The target is a chorismate mutase family protein from Rhodococcus.

Target sequence: MDDTNGRNGAGRTDRTIHREVSAPHAHDELESLREELDRIDGQLLDSVRDRIDVCARIAVVKRRSAIPMMQPRRVGAVHEHARSYAQRHDLSVDFLRNLYDLLIAETCRVEDAIIDAVEPPDELGVRVRAVGGD

Starting minibinder: SKIYLEESKIGLEQFREGGSILLGQPYIKHFAKAGNLPDVEKYSKSNDPEEILSALEKIVKYYEEEVKNN

Computed backbone of the complex, before any changes:
Amino acid sequence: MDDTNGRNGAGRTDRTIHREVSAPHAHDELESLREELDRIDGQLLDSVRDRIDVCARIAVVKRRSAIPMMQPRRVGAVHEHARSYAQRHDLSVDFLRNLYDLLIAETCRVEDAIIDAVEPPDELGVRVRAVGGD
Amino acid sequence: SKIYLEESKIGLEQFREGGSILLGQPYIKHFAKAGNLPDVEKYSKSNDPEEILSALEKIVKYYEEEVKNN
Repeated sequence: MDDTNGRNGAGRTDRTIHREVSAPHAHDELESLREELDRIDGQLLDSVRDRIDVCARIAVVKRRSAIPMMQPRRVGAVHEHARSYAQRHDLSVDFLRNLYDLLIAETCRVEDAIIDAVEPPDELGVRVRAVGGD
Repeated sequence: SKIYLEESKIGLEQFREGGSILLGQPYIKHFAKAGNLPDVEKYSKSNDPEEILSALEKIVKYYEEEVKNN
């Protein structure tokens, strides 16, 4: 597994320790890398939770202000940010775009649950109309 | 409203360029619900890109008429 260092990573030994490495250092290194991955996964999940929380608070503001819940203009800005980030960090543009699409779709599900929970009957007549343009 | 027209048009263009079902579905749901278009809103659960495209086009047309009739 440590052969993913095949870029221009100098300084490993003679290259290409084969699969099924049984050396004691390989097992310790693998375990250490798995622990690092677990920590990073925790940070990732925490960030997703925090992002959903912020988006839910934004949805409450939009509801009070008659702003559309879906704003494709902002989705486009998020996609451009993801594309730029992927290019700077040598990541797949398609992968990061798909990741954001999943995040946006999940926030839409959460926002819908919040809006449905506080949908009073006496406000059903206050719908978006073209009158006034705003 | 003009903002709903502008946003729905951008959403339609994004779908044409990328075709993401994950975004097309919530676009349909929210824009059709805001316009009180239940016959279009039902396509928010469609997995057929051509149905999603058609629904987004109907949404934009609805908002174009709303702006025109003001």

All structures and changes in binding described here were predicted by computation, and none was checked by experiment.

## Design 1: I10Y

The swap I10Y, in the binder's first helix, was predicted to be deleterious. Ile10 had rested against the target's Pro72 and Arg73, whereas with tyrosine the binder could not be placed reliably. The aromatic ring may have been too bulky for this spot. The starting design remained the reference, the best so far and the basis for the next swap.

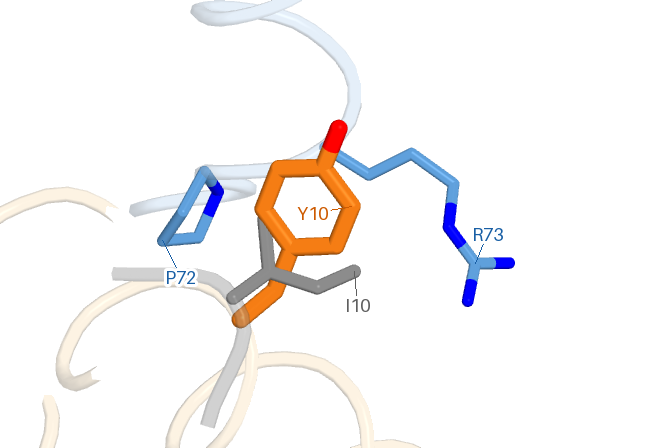
I10Y beside target Pro72 and Arg73, with the old side chain in gray, the new one in orange and target residues in blue. Throughout, dashed lines are the polar contacts of just the one model drawn; the text follows the consensus of the predictions, so the two can differ.

## Design 2: K61E

K61E reversed a charge in helix 4 and was neutral in the calculation. Neither side chain made lasting contact with the target, which probably explains the indifference, although binder Pro26 lost touch with target Met70. Lys61 was retained.

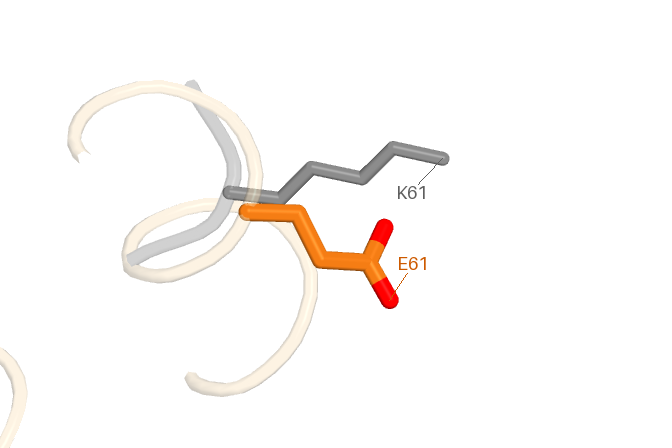
K61E, with no target residue near enough to be drawn.

## Design 3: Q14Y

With Q14Y in helix 1, the design scored below the reference. Gln14 had lain against target Pro72 and hydrogen-bonded to its backbone. The tyrosine variant gave no trustworthy binding geometry, so loss of the amide's hydrogen bond is only a possible cause. The swap was dropped.

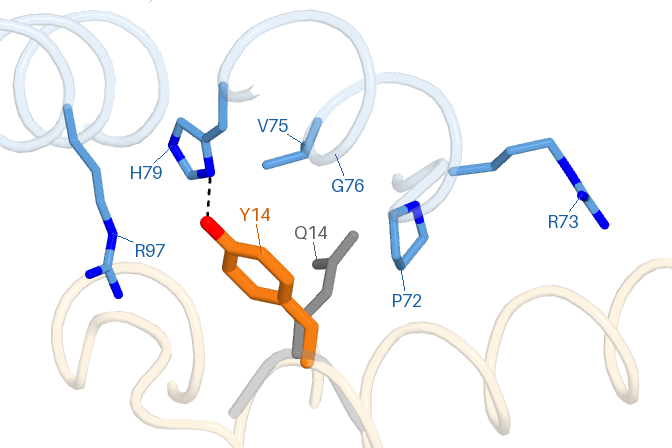
Q14Y among target residues including Pro72, Arg73, Val75 and Gly76.

## Design 4: G11A+P26V

Pairing G11A in helix 1 with P26V in helix 2 made the modelled interaction stronger. Gly11 had only grazed target Pro72, while alanine's methyl group settled against it. Pro26 had met target Met70 and Cys108; valine met Ala105 and Cys108 instead. Binder Leu23 also shifted from target Ile104 to Val75.

Closer nonpolar packing may have helped, as may steadier helices after the removal of a glycine and a proline. Neither swap could be credited alone, and both entered the new reference.

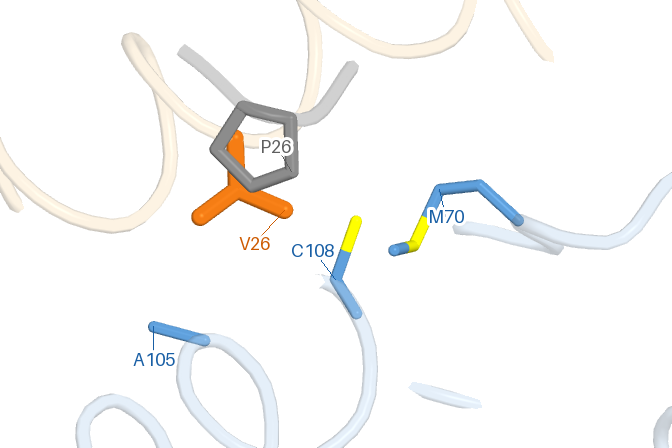
P26V with target Met70, Ala105 and Cys108.

## Design 5: I10W

I10W underperformed in silico. Tryptophan touched the same target residues as isoleucine, Pro72 and Arg73, while binder Leu23 lost target Val75 and binder Val26 gained target Met70. Taken with the tyrosine result, this suggested that a compact aliphatic group suited this helix 1 position better than a large ring. Ile10 stayed.

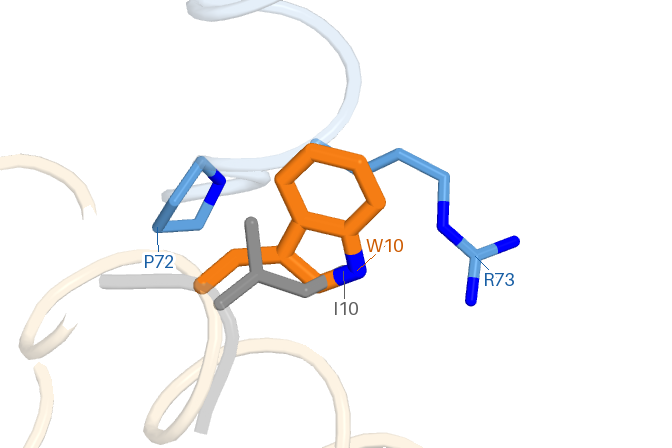
I10W next to target Pro72 and Arg73.

## Design 6: K29H

In helix 2, K29H left the modelled interaction about the same. Lysine's salt bridge to target Asp112 gave way to a hydrogen bond and packing from histidine. Binder Lys33 formed its own salt bridge to Asp112, perhaps compensating for the lost charge. The swap was not carried forward.

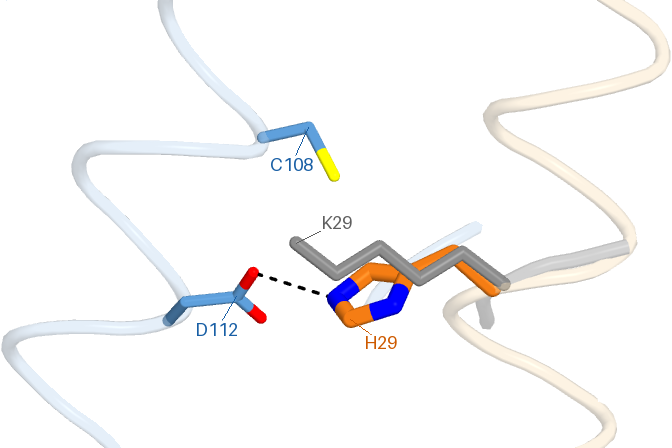
K29H alongside target Cys108 and Asp112.

## Design 7: Y4F

Y4F removed a hydroxyl group in helix 1 and was predicted to be neutral. Both rings leaned on target Pro68, so the hydroxyl appeared dispensable for that contact. Some helix 2 contacts shifted, including loss of the salt bridge from binder Lys33 to target Asp116, with no clear net effect. The reference kept Tyr4.

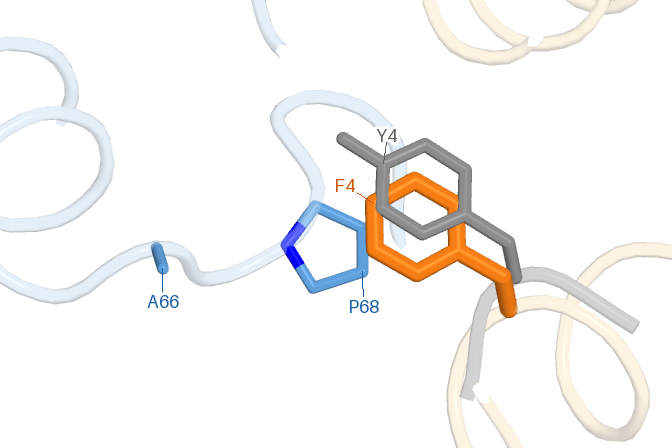
Y4F near target Ala66 and Pro68.

## Design 8: E7Y+V26F

E7Y+V26F placed aromatic rings in helices 1 and 2 and was strongly disfavored by the calculation. Glu7 had touched target Gln71 and Pro72 and hydrogen-bonded to the backbone of Arg73. Tyrosine lay against target Pro68 and Pro72 without that bond. Phe26 reached target Met70, Cys108 and Asp112 but gave up Ala105.

The binder also lost the hydrogen bond from Ser20 to target Asp101, along with the contacts of its Leu22 and Leu23 with target Leu102 and Val75. The larger ring at position 26 may have pushed this stretch away, but its effect could not be separated from that of E7Y. Both swaps were discarded.

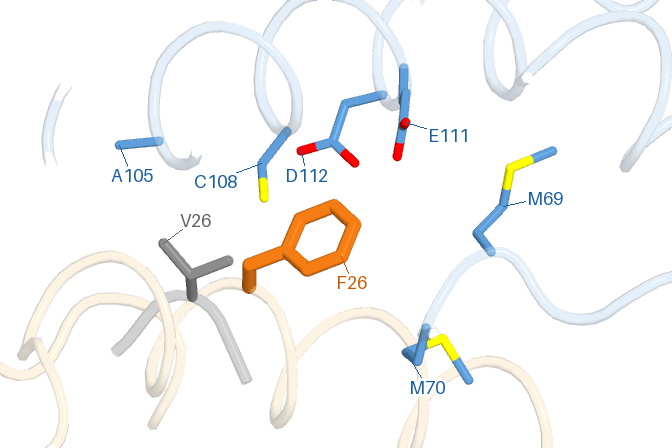
V26F among target residues including Met70, Ala105, Cys108 and Asp112.

## Design 9: H30S

The helix 2 swap H30S scored above the reference. Histidine had contacted target Met69 and Met70 and hydrogen-bonded to the Met70 backbone. Serine kept only the packing against Met70, which binder Val26 now reached too. The lost contacts do not explain a gain, but a smaller side chain may have let the helix sit more comfortably. This design became the reference.

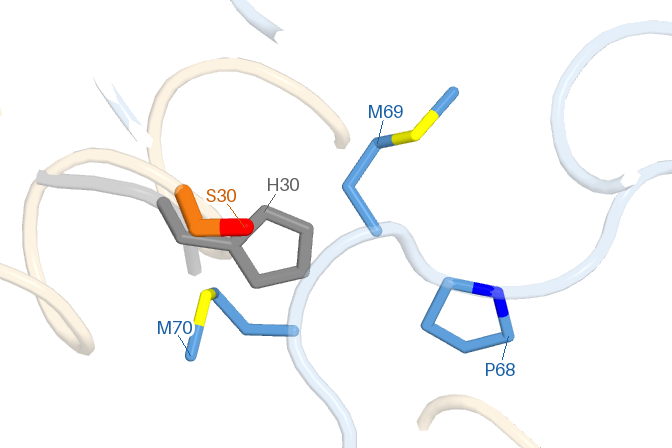
H30S beside target Pro68, Met69 and Met70.

## Design 10: Y4F with Ser30 present

Repeated on the new reference, Y4F scored about level with it. Phenylalanine preserved the contact with target Pro68, and the other contacts were unchanged. The hydroxyl again seemed to matter little, and Tyr4 was left in place.

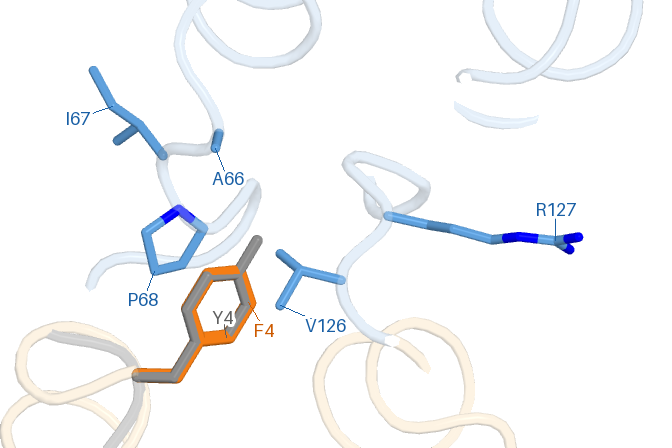
Y4F near target Ala66, Ile67 and Pro68, with the old binder laid onto the new pose.

## Design 11: V26A+S30L

With V26A+S30L, on neighboring turns of helix 2, the modelled interaction got weaker. Alanine held on to target Cys108 but lost valine's contacts with Met70 and Ala105. Leucine spread across target Met69, Met70, Cys108 and Glu111, while binder Leu22 came away from target Asp101. Too little bulk at position 26, too much at position 30, or both could have been responsible. Neither swap was kept.

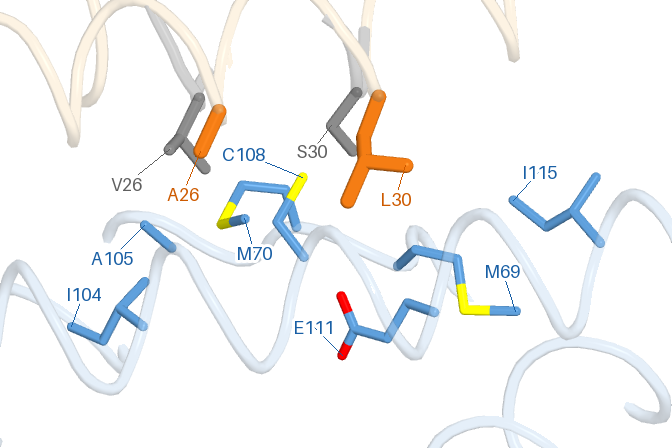
V26A+S30L with target residues including Met69, Met70, Ala105, Cys108 and Glu111.

## Design 12: Q14L+V26E

The design carrying Q14L+V26E, in helices 1 and 2, scored far below the reference. Leu14 touched target Pro72, Val75 and Gly76, but its side chain could not replace glutamine's hydrogen bond to the Pro72 backbone. Glu26 lost target Met70 and sat against Ala105 and Cys108, a largely nonpolar patch where shielding a charge from water is likely to be costly. Either swap could have driven the decline, and the reference was unchanged.

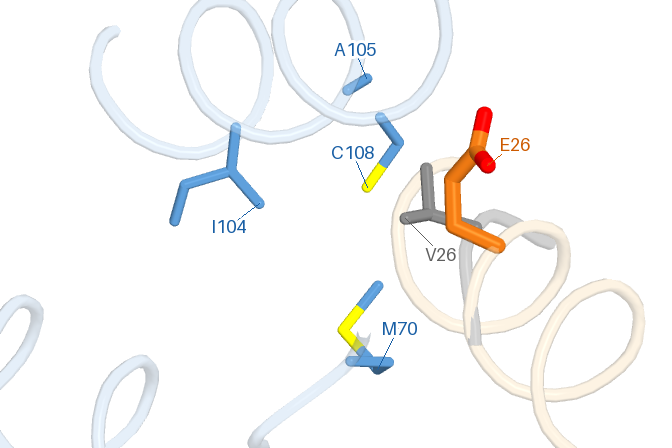
V26E with target Met70, Ile104, Ala105 and Cys108.

## Design 13: Y4H+F31L

The calculation disfavored Y4H+F31L. In helix 1, His4 still met target Pro68, though with a smaller, more polar ring. In helix 2, Phe31 had spanned target Met70 and Pro72, whereas leucine reached only Met70. Binder Val26 also lost Met70, while binder Tyr27 gained target Val75. Poorer coverage of the target's prolines was a plausible cause, though neither swap was tested alone. The pair was set aside.

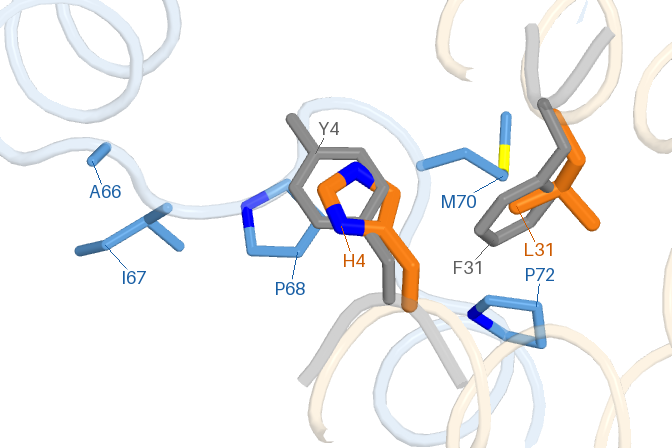
Y4H+F31L with target Ala66, Ile67, Pro68, Met70 and Pro72.

## Design 14: Y4W+S20N

Y4W+S20N, which altered helix 1 and the loop after it, underperformed the reference in silico. Trp4 reached target Ile67 as well as Pro68, and Asn20 hydrogen-bonded to target Asp101 just as serine had. Binder Phe31 slipped off target Met70, but the contacts offered no clear explanation. Tyr4 and Ser20 were retained.

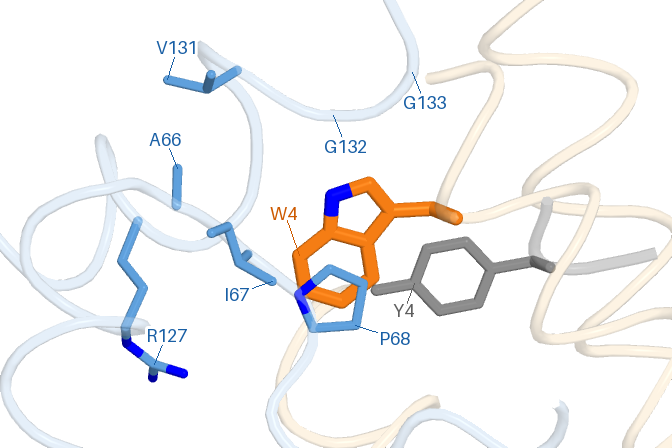
Y4W among target residues including Ala66, Ile67 and Pro68.

## Design 15: A34E

A34E, in helix 2, was predicted to be beneficial. Alanine had made no persistent contact, whereas the longer glutamate hydrogen-bonded to the backbone of target Met69 and lay against Met69 and Ile115. A carboxylate is a good acceptor for a backbone NH, and it probably added an anchor on this target loop.

Binder Tyr4 gained target Ala66 and Ile67, and binder Lys29 gained Cys108, while the binder's Tyr27 and Phe31 left Met70. Glu34 was carried into the new reference.

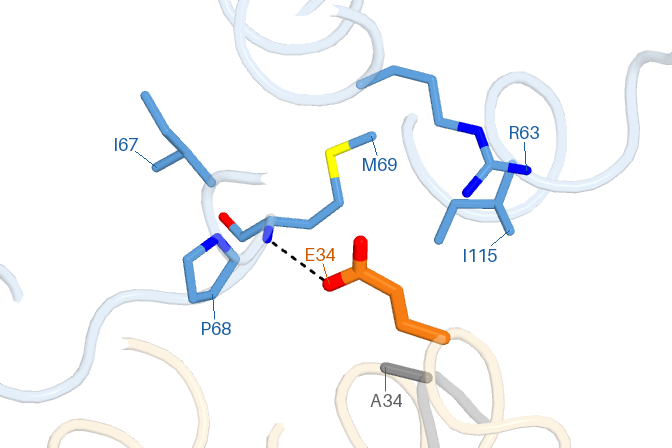
A34E with target Arg63, Ile67, Pro68, Met69 and Ile115.

## Design 16: S30N

S30N, in helix 2, weakened the modelled interaction. Asparagine touched target Met70 as serine had, and binder Tyr27 regained that residue, but the contacts just acquired by binder Tyr4 and Lys29 disappeared. Like the histidine and leucine results, this was consistent with limited room at position 30. Ser30 stayed.

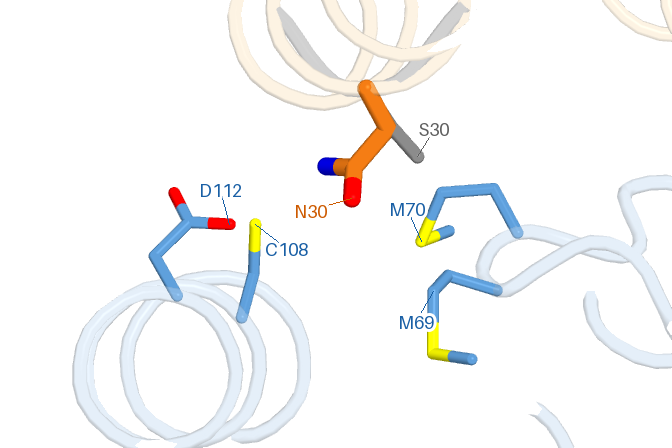
S30N near target Met69, Met70, Cys108 and Asp112, with the old binder laid onto the new pose.

## What the target wants from a binder

The best design overall carried G11A+P26V+H30S+A34E. It far outperformed the start in silico, and its interface was predicted with confidence.

Final sequence: SKIYLEESKIALEQFREGGSILLGQVYIKSFAKEGNLPDVEKYSKSNDPEEILSALEKIVKYYEEEVKNN

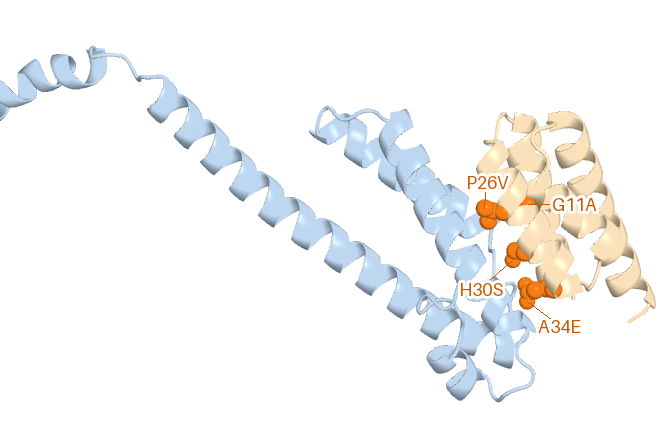
The whole final complex, with the target in pale blue, the binder in pale orange and side chains that differ from the start as orange spheres.

The predictions favored nonpolar cover for target Pro68 and Pro72. On the binder, Ile3 and a tyrosine or phenylalanine at position 4 met the first proline, while Ile10, Ala11, Tyr27 and Phe31 gathered around the second. The favored design also had polar side chains that reached the target backbone: Glu7 to Arg73, Gln14 to Pro72 and Glu34 to Met69.

Along binder helix 2, the calculation preferred a small residue at position 30 and, on the evidence of paired swaps, a medium-sized nonpolar one such as valine at position 26. Binder Leu22 and Leu23 extended the nonpolar surface. The target's acidic residues found polar or positive partners, with binder Ser20 at Asp101, Lys29 at Asp112, and Lys33 at Asp112 and Asp116.

The predictions argued against large aromatic rings at binder position 10, tyrosine at 14, and histidine or asparagine at 30. Bulk or negative charge at 26 and replacement of Glu7 or Gln14 appeared in the largest predicted losses, though those designs each combined swaps. Added contacts alone were a poor guide, since several disfavored designs had a side chain that touched more of the target than the one it replaced.